# Designing a nanobody against a ribosomal subunit interface protein

The target is the ribosomal subunit interface protein of *Saccharophagus degradans*.

Target sequence: MIVSIAFRDSAEDAALRYTVAAECMSFARVNDTITRIEVAFRQSDIAPTQIAHCHIAIYLSNQTKVDCSAQHCSEEAAFYLAVEYALNKLFRLQTVKKRTRNGVKSLA

Starting nanobody, numbered sequentially along the chain: DVQLQASGGGSVQAGGSLRLSCVASQNPFFLRTAGWYRQVPGSQRERVALILLTLPDYAGSVEGRFTISRDNAKNSIYLQMNNLKPEDSAVYYCRAIGGGIYWGQGTQVTVSS

Here is the predicted structure of the unmutated complex.
């Protein structure tokens, strides 16, 4: 399992990097189909305040990719909002597979 | 190994109020995001309200009516639900993220017209 973290157009934040790495490792512990997580931070040029942007990509062992982005007033908040979106997407994808295997055939 | 226990559901008439509670079995000081999802049978689970670190975030359908809060000393989060509507009827689940992903058992909320 590989975690990649990039700060694009924003200053490196070692404490945030550590937090993000730890959270991503914990996601892989509870879902062993995750092979790689990429997280990228960017500050927006949009006035009147800088807006933090976080993009997260989760790669699965079956070559499926889940991508989500979020914006917030801080990079850490943007990260956690992006995580919520990505995990919800992942949950829906994997729930559909379980339905197909366990019961969706009975609805057709 | 954190377990979440949701409670406070019940039946109320439209316009009424309920307060949901979710208690963690252990003190996970590393919880970064916690909140509530809800599900109607046959539908997907939907976000209701989250605390992102210290910042509340609400689904548009509940903003202004619901208030989320957290008490770290009690390992708890709460959802104050005011001006309830029949469309708020669902099973409500708490979820937390921080050093893991944790779901509580659901608590039923039923709003009659």
């Amino acid at each position: 399992m590989i975690v990649s973290i990039a700060f694009r157009d924003s200053a490196e934040d070692a404490a945030l990097r550590y937090t993000v790495a730890a959270e991503c490792m914990s996601f892989a512990r509870v879902n062993d189909t995750i092979t790689r997580i990429e997280v990228a931070f960017r500050q927006s040029d949009i006035a009147p305040t800088q807006i933090a942007h976080c993009h997260i990509a989760i790669y699965l062992s079956n070559q499926t990719k889940v991508d989500c982005s979020a914006q917030h007033c801080s990079e850490e908040a943007a990260f956690y909002l992006a995580v919520e979106y990505a995990l919800n997407k992942l949950f829906r994808l994997q729930t559909v597979k379980k339905r197909t295997r366990n019961g969706v055939k009975s609805l057709a | 190994d954190v377990q979440l226990q949701a409670s406070g559901g019940g039946s109320v008439q439209a316009g009424g109020s309920l307060r949901l509670s979710c208690v963690a079995s252990q003190n996970p000081f590393f919880l970064r995001t916690a909140g509530w999802y809800r599900q109607v049978p046959g539908s997907q689970r939907e976000r209701v309200a989250l605390i992102l670190l210290t910042l509340p975030d609400y689904a548009g359908s509940v903003e202004g009516r619901f208030t989320i809060s957290r008490d770290n000393a009690k390992n708890s989060i709460y959802l104050q639900m005011n001006n309830l509507k029949p469309e708020d009827s669902a099973v409500y689940y708490c979820r937390a993220i921080g050093g893991g992903i944790y779901w509580g058992q659901g608590t039923q909320v039923t709003v009659s017209s």

All structures and binding effects here are computed, so however believable, they remain unmeasured predictions.

## Candidate 1

The binder's I97, in CDR3, rests against target F27, while D57, in CDR2, has no steady partner. What do D57E and I97Q do together?

Prediction: The pair comes out behind the starting design, which remains the reference. No reliable binding mode emerges. Polar glutamine may suit the aromatic F27 poorly, but the two effects cannot be separated.

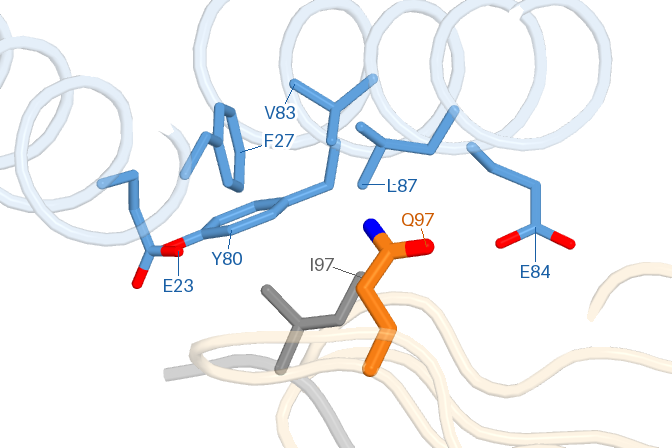
I97Q near target F27, V83 and L87, with the old side chain gray, the new one orange and target residues blue. Here and below, any dashes link polar atoms that lie close in one sampled model; the description keeps to bonds found in a majority of the models.

## Candidate 2

In CDR3, R95 forms a salt bridge with target E84 and a hydrogen bond with N88. How does R95L fare?

Prediction: It is predicted to diminish binding, and the nanobody's placement becomes uncertain. Leucine can make neither polar interaction, which probably explains the loss.

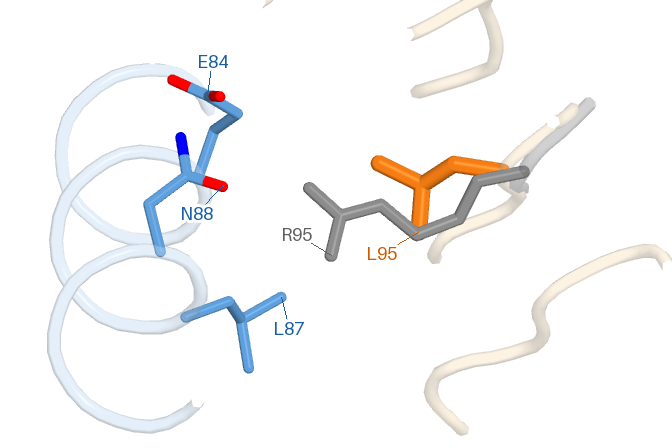
R95L beside target E84, L87 and N88.

## Candidate 3

The backbone of CDR3's G99 hydrogen-bonds to target E23. What follows from G99K?

Prediction: This candidate comes out behind, without a dependable docking position. Although lysine could complement E23's charge, the loop may need glycine's small size or flexibility.

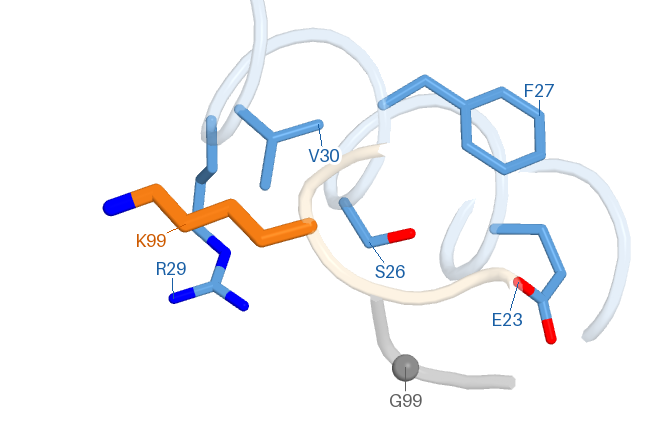
G99K overlaid on the reference pose, near target E23, S26 and F27.

## Candidate 4

L50, in CDR2, lies against target E84, and G100, in CDR3, grazes target S26. What happens with L50V and G100K?

Prediction: Together they are predicted to diminish binding, leaving the arrangement unresolved. Valine may fall short of E84, or lysine may disturb the glycine-rich loop.

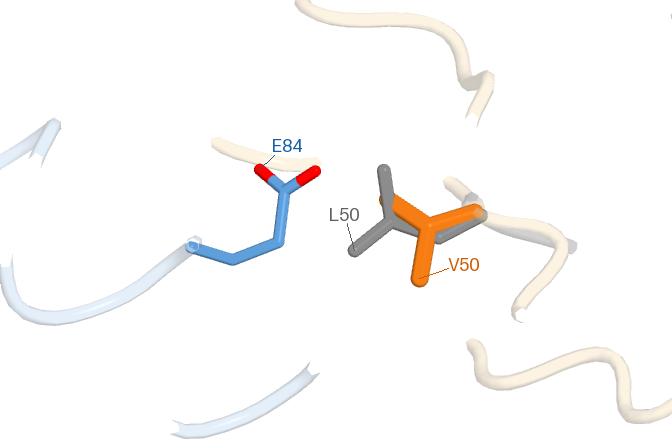
L50V overlaid on the reference pose, beside target E84.

## Candidate 5

The binder's D57 has no lasting contact with the target. What does D57G do?

Prediction: The mutation comes out behind, and no convincing complex forms. The contacts do not explain this, though glycine might loosen the end of CDR2.

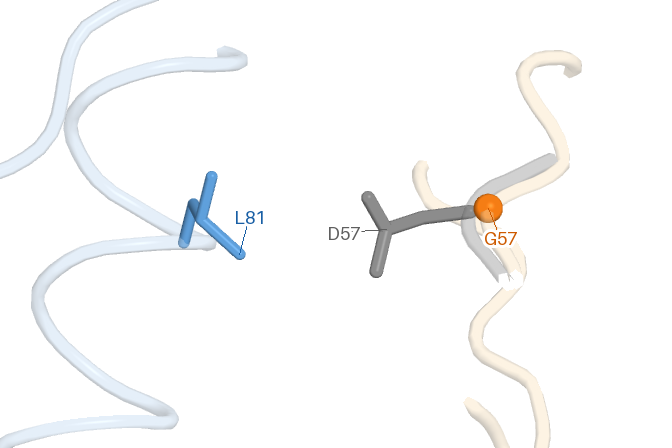
D57G overlaid on the reference pose, near target L81.

## Candidate 6

R32, in CDR1, leans on target Y80, and the binder's I97 on target F27. How do R32Q and I97L compare with the reference?

Prediction: They are predicted to diminish binding, with no trustworthy pose. Losing the positive charge near target E23 and E76 could matter, as could altered branching against F27.

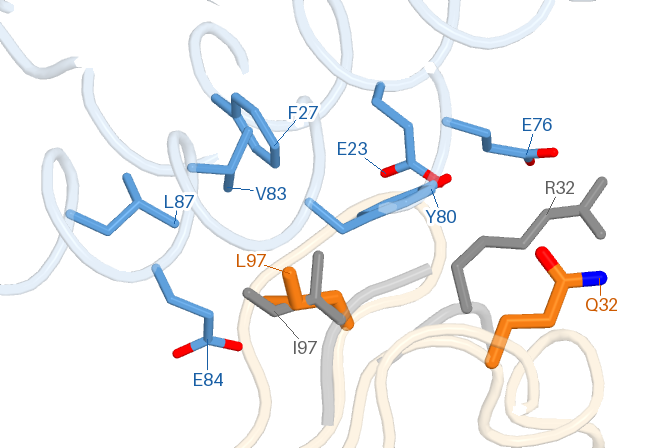
R32Q and I97L overlaid on the reference pose, near target E23, F27, E76 and Y80.

## Candidate 7

P56, in CDR2, makes no consistent target contact. What is the effect of P56I?

Prediction: It comes out behind, and its orientation on the target is unclear. No lost contact accounts for this; proline's rigid ring may help shape the loop.

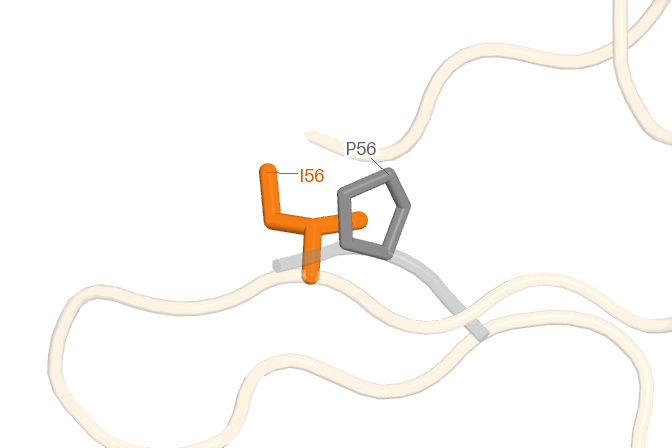
P56I, with no target residue close enough to draw.

## Candidate 8

L55, in CDR2, sits against target H72. What changes with L55I?

Prediction: It comes out about level, so the reference stays. The pose shifts, and I55 meets target A77 instead. The binder's R32 gains a salt bridge to target E23, and D57 a hydrogen bond to target H72. Losses at binder Q44, G99 and I101 seem to offset these gains.

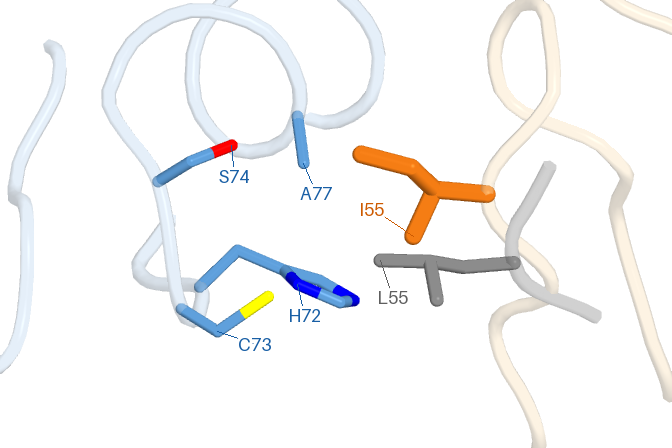
L55I near target H72 and A77.

## Candidate 9

The binder's R95 pairs with target E84 and hydrogen-bonds to N88. How does R95Q perform?

Prediction: Glutamine is predicted to diminish binding, and no settled pose appears. It can hydrogen-bond but is shorter and uncharged. With the leucine result, this suggests that arginine's charge and reach matter.

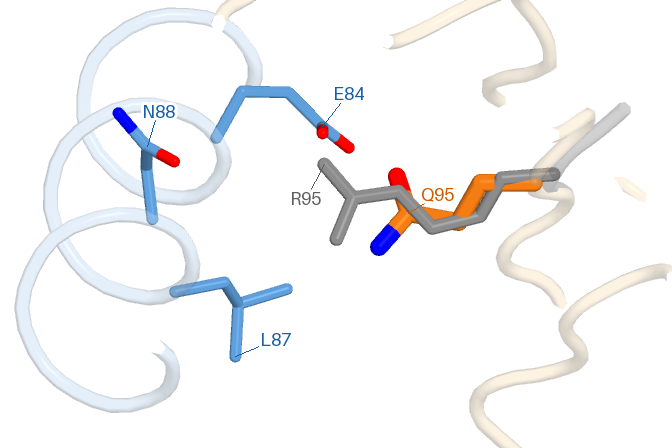
R95Q beside target E84, L87 and N88.

## Candidate 10

In CDR3, I101 touches target F27 and L87, while the binder's D57 lacks a steady partner. What do D57I and I101V produce?

Prediction: The combination comes out behind, with its placement in doubt. Valine may cover the hydrophobic patch less fully, or isoleucine may be unsuitable at 57.

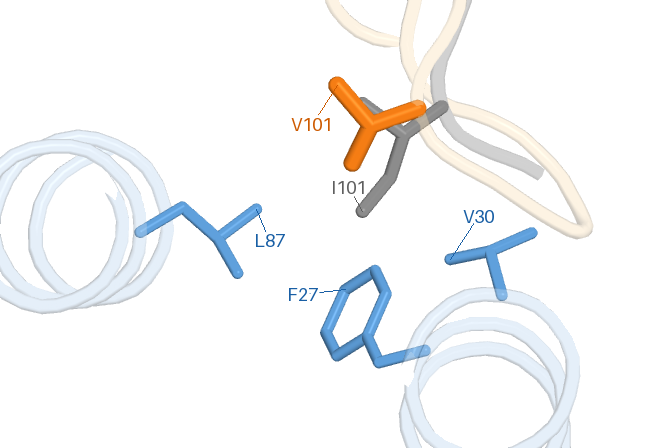
I101V overlaid on the reference pose, near target F27, V30 and L87.

## Candidate 11

The binder's R32 rests on the ring of target Y80. What results from R32K?

Prediction: It is predicted to boost binding greatly and becomes the reference. K32 keeps the Y80 contact. Elsewhere, the backbone of binder R45 hydrogen-bonds to target N88, binder R47 meets target Y85, and binder I97 reaches target E84. Slimmer lysine may let the nanobody seat better while retaining the charge.

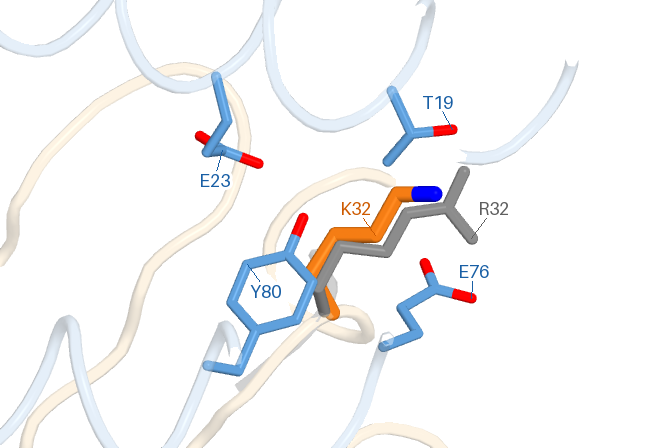
R32K near target E23, E76 and Y80.

## Candidate 12

In the R32K reference, G99 still makes its backbone hydrogen bond to target E23. What does G99S do?

Prediction: It comes out far behind, with no well-defined binding position. Serine is small, so together with the lysine result this hints at a backbone shape that favors glycine.

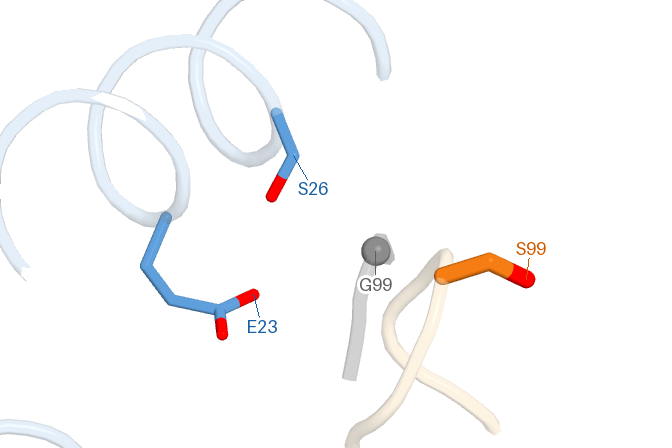
G99S overlaid on the reference pose, near target E23 and S26.

## Candidate 13

The binder's L50 contacts target E84, and G100 brushes target E23, S26 and V30. How do L50K and G100Y fare?

Prediction: They are predicted to diminish binding sharply. K50 forms a salt bridge with E84, and Y100 lies against target V30 and N31. However, the pose moves, costing binder Y37, Q44 and R45 interactions with target E84, R92 and N88, respectively. The new contacts apparently cannot repay that loss, and either mutation could be responsible.

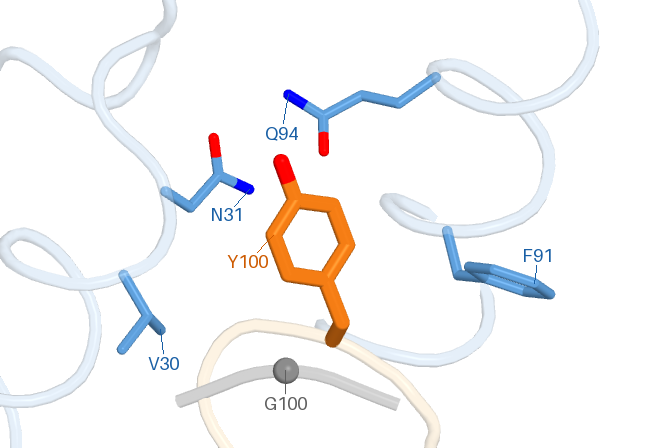
G100Y near target V30 and N31, with the old binder overlaid on the new pose.

## Candidate 14

In CDR3, G98 only skims target E23, while G99's backbone bonds to it. What happens with G98E and G99S?

Prediction: This pair comes out far behind and finds no reliable pose. Glutamate might repel E23, but G99S alone already causes a large drop, so G98E's contribution is unknown.

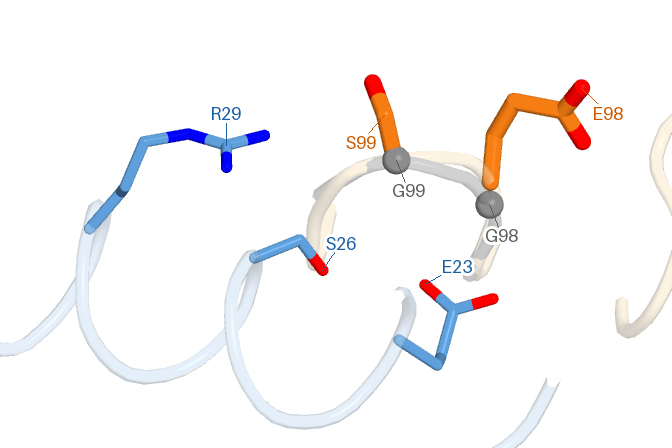
G98E and G99S overlaid on the reference pose, near target E23, S26 and R29.

## Candidate 15

L53, in CDR2, nestles against target E76 and Y80. What is the effect of L53K?

Prediction: It is predicted to diminish binding. K53 keeps both contacts and adds a salt bridge to E76, but binder T33, R45 and R47 lose interactions with target Y80, N88 and Y85, respectively. These losses, and the cost of partly burying a charge, may outweigh the gains.

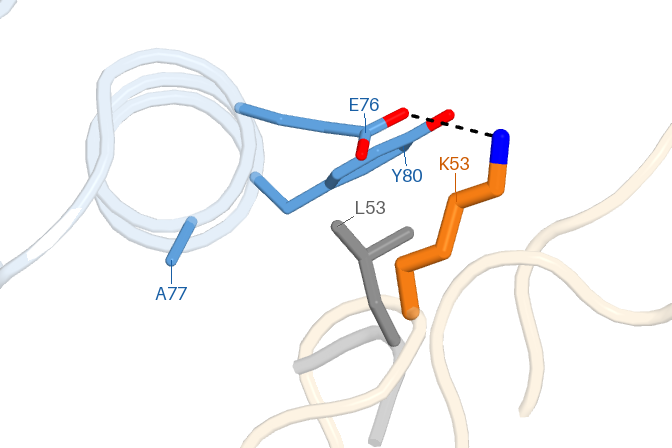
L53K beside target E76, A77 and Y80.

## Candidate 16

The binder's G100 makes only glancing contact with target E23, S26 and V30. How does G100Q turn out?

Prediction: It comes out far behind, and its docking is uncertain. This mutation stands alone and agrees with the lysine and tyrosine candidates, suggesting that the loop favors glycine here.

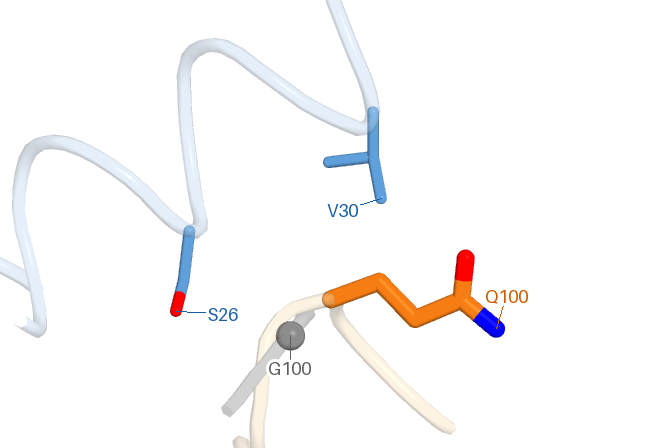
G100Q near target S26 and V30.

## Candidate 17

T33, in CDR1, touches target Y80, and in the current reference D57 hydrogen-bonds to target H72. What do T33S and D57E do together?

Prediction: They are predicted to boost binding greatly and are carried forward. S33 contacts and hydrogen-bonds to target E84, while E57 keeps its bond to H72 and also lies against it. Binder R95 gains a hydrogen bond to the backbone of target A108, though binder R47 leaves target Y85. Serine's compactness and glutamate's reach may both help, but neither is tested alone.

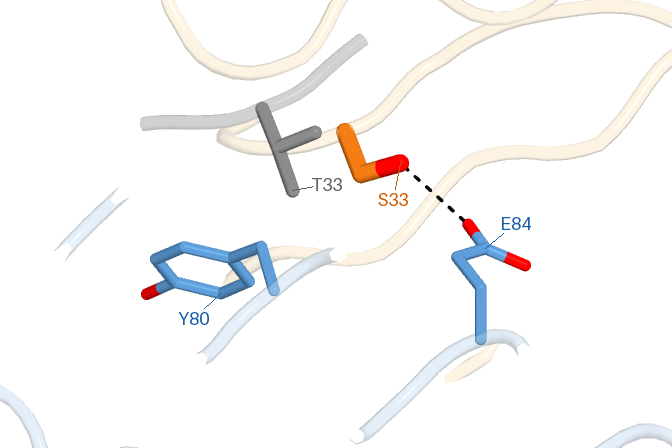
T33S beside target Y80 and E84.

## The final design

The best design overall is candidate 17, carrying R32K, T33S and D57E. It comes out far ahead of the start in the prediction, with a confidently modelled interface.

Final sequence: DVQLQASGGGSVQAGGSLRLSCVASQNPFFLKSAGWYRQVPGSQRERVALILLTLPEYAGSVEGRFTISRDNAKNSIYLQMNNLKPEDSAVYYCRAIGGGIYWGQGTQVTVSS

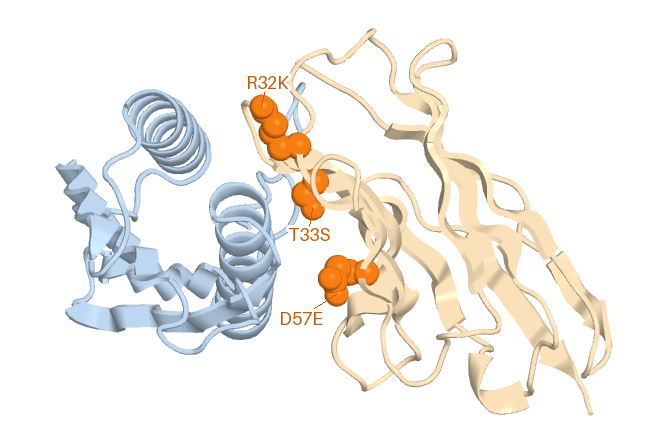
The final complex, with the target pale blue, the binder pale orange and the mutated side chains as orange spheres.

## What this target wants from a binder

The predictions favor a cluster of polar partners around target E84: arginine at binder position 95 for a salt bridge, with S33 and Y37 supplying hydrogen bonds. They favor lysine at 32, which in the final model lies on target Y80 and pairs with E76.

Hydrophobic side chains carry much of the remaining interface. Binder I97 and I101 cover target F27 and L87, while L52 and L53 cover the helical surface around target Y80. At the edges, binder L55 and E57 meet target H72, Q44 bonds to target R92, and R95 and W103 bond to the backbone of target A108.

The predictions also favor keeping the binder's G99, G100 and P56, probably for loop shape. They argue against neutral replacements for R95, glycine at 57, and swapping leucine for lysine at 53 or, less certainly, 50. A new salt bridge appears to be a poor trade when established contacts are lost with it.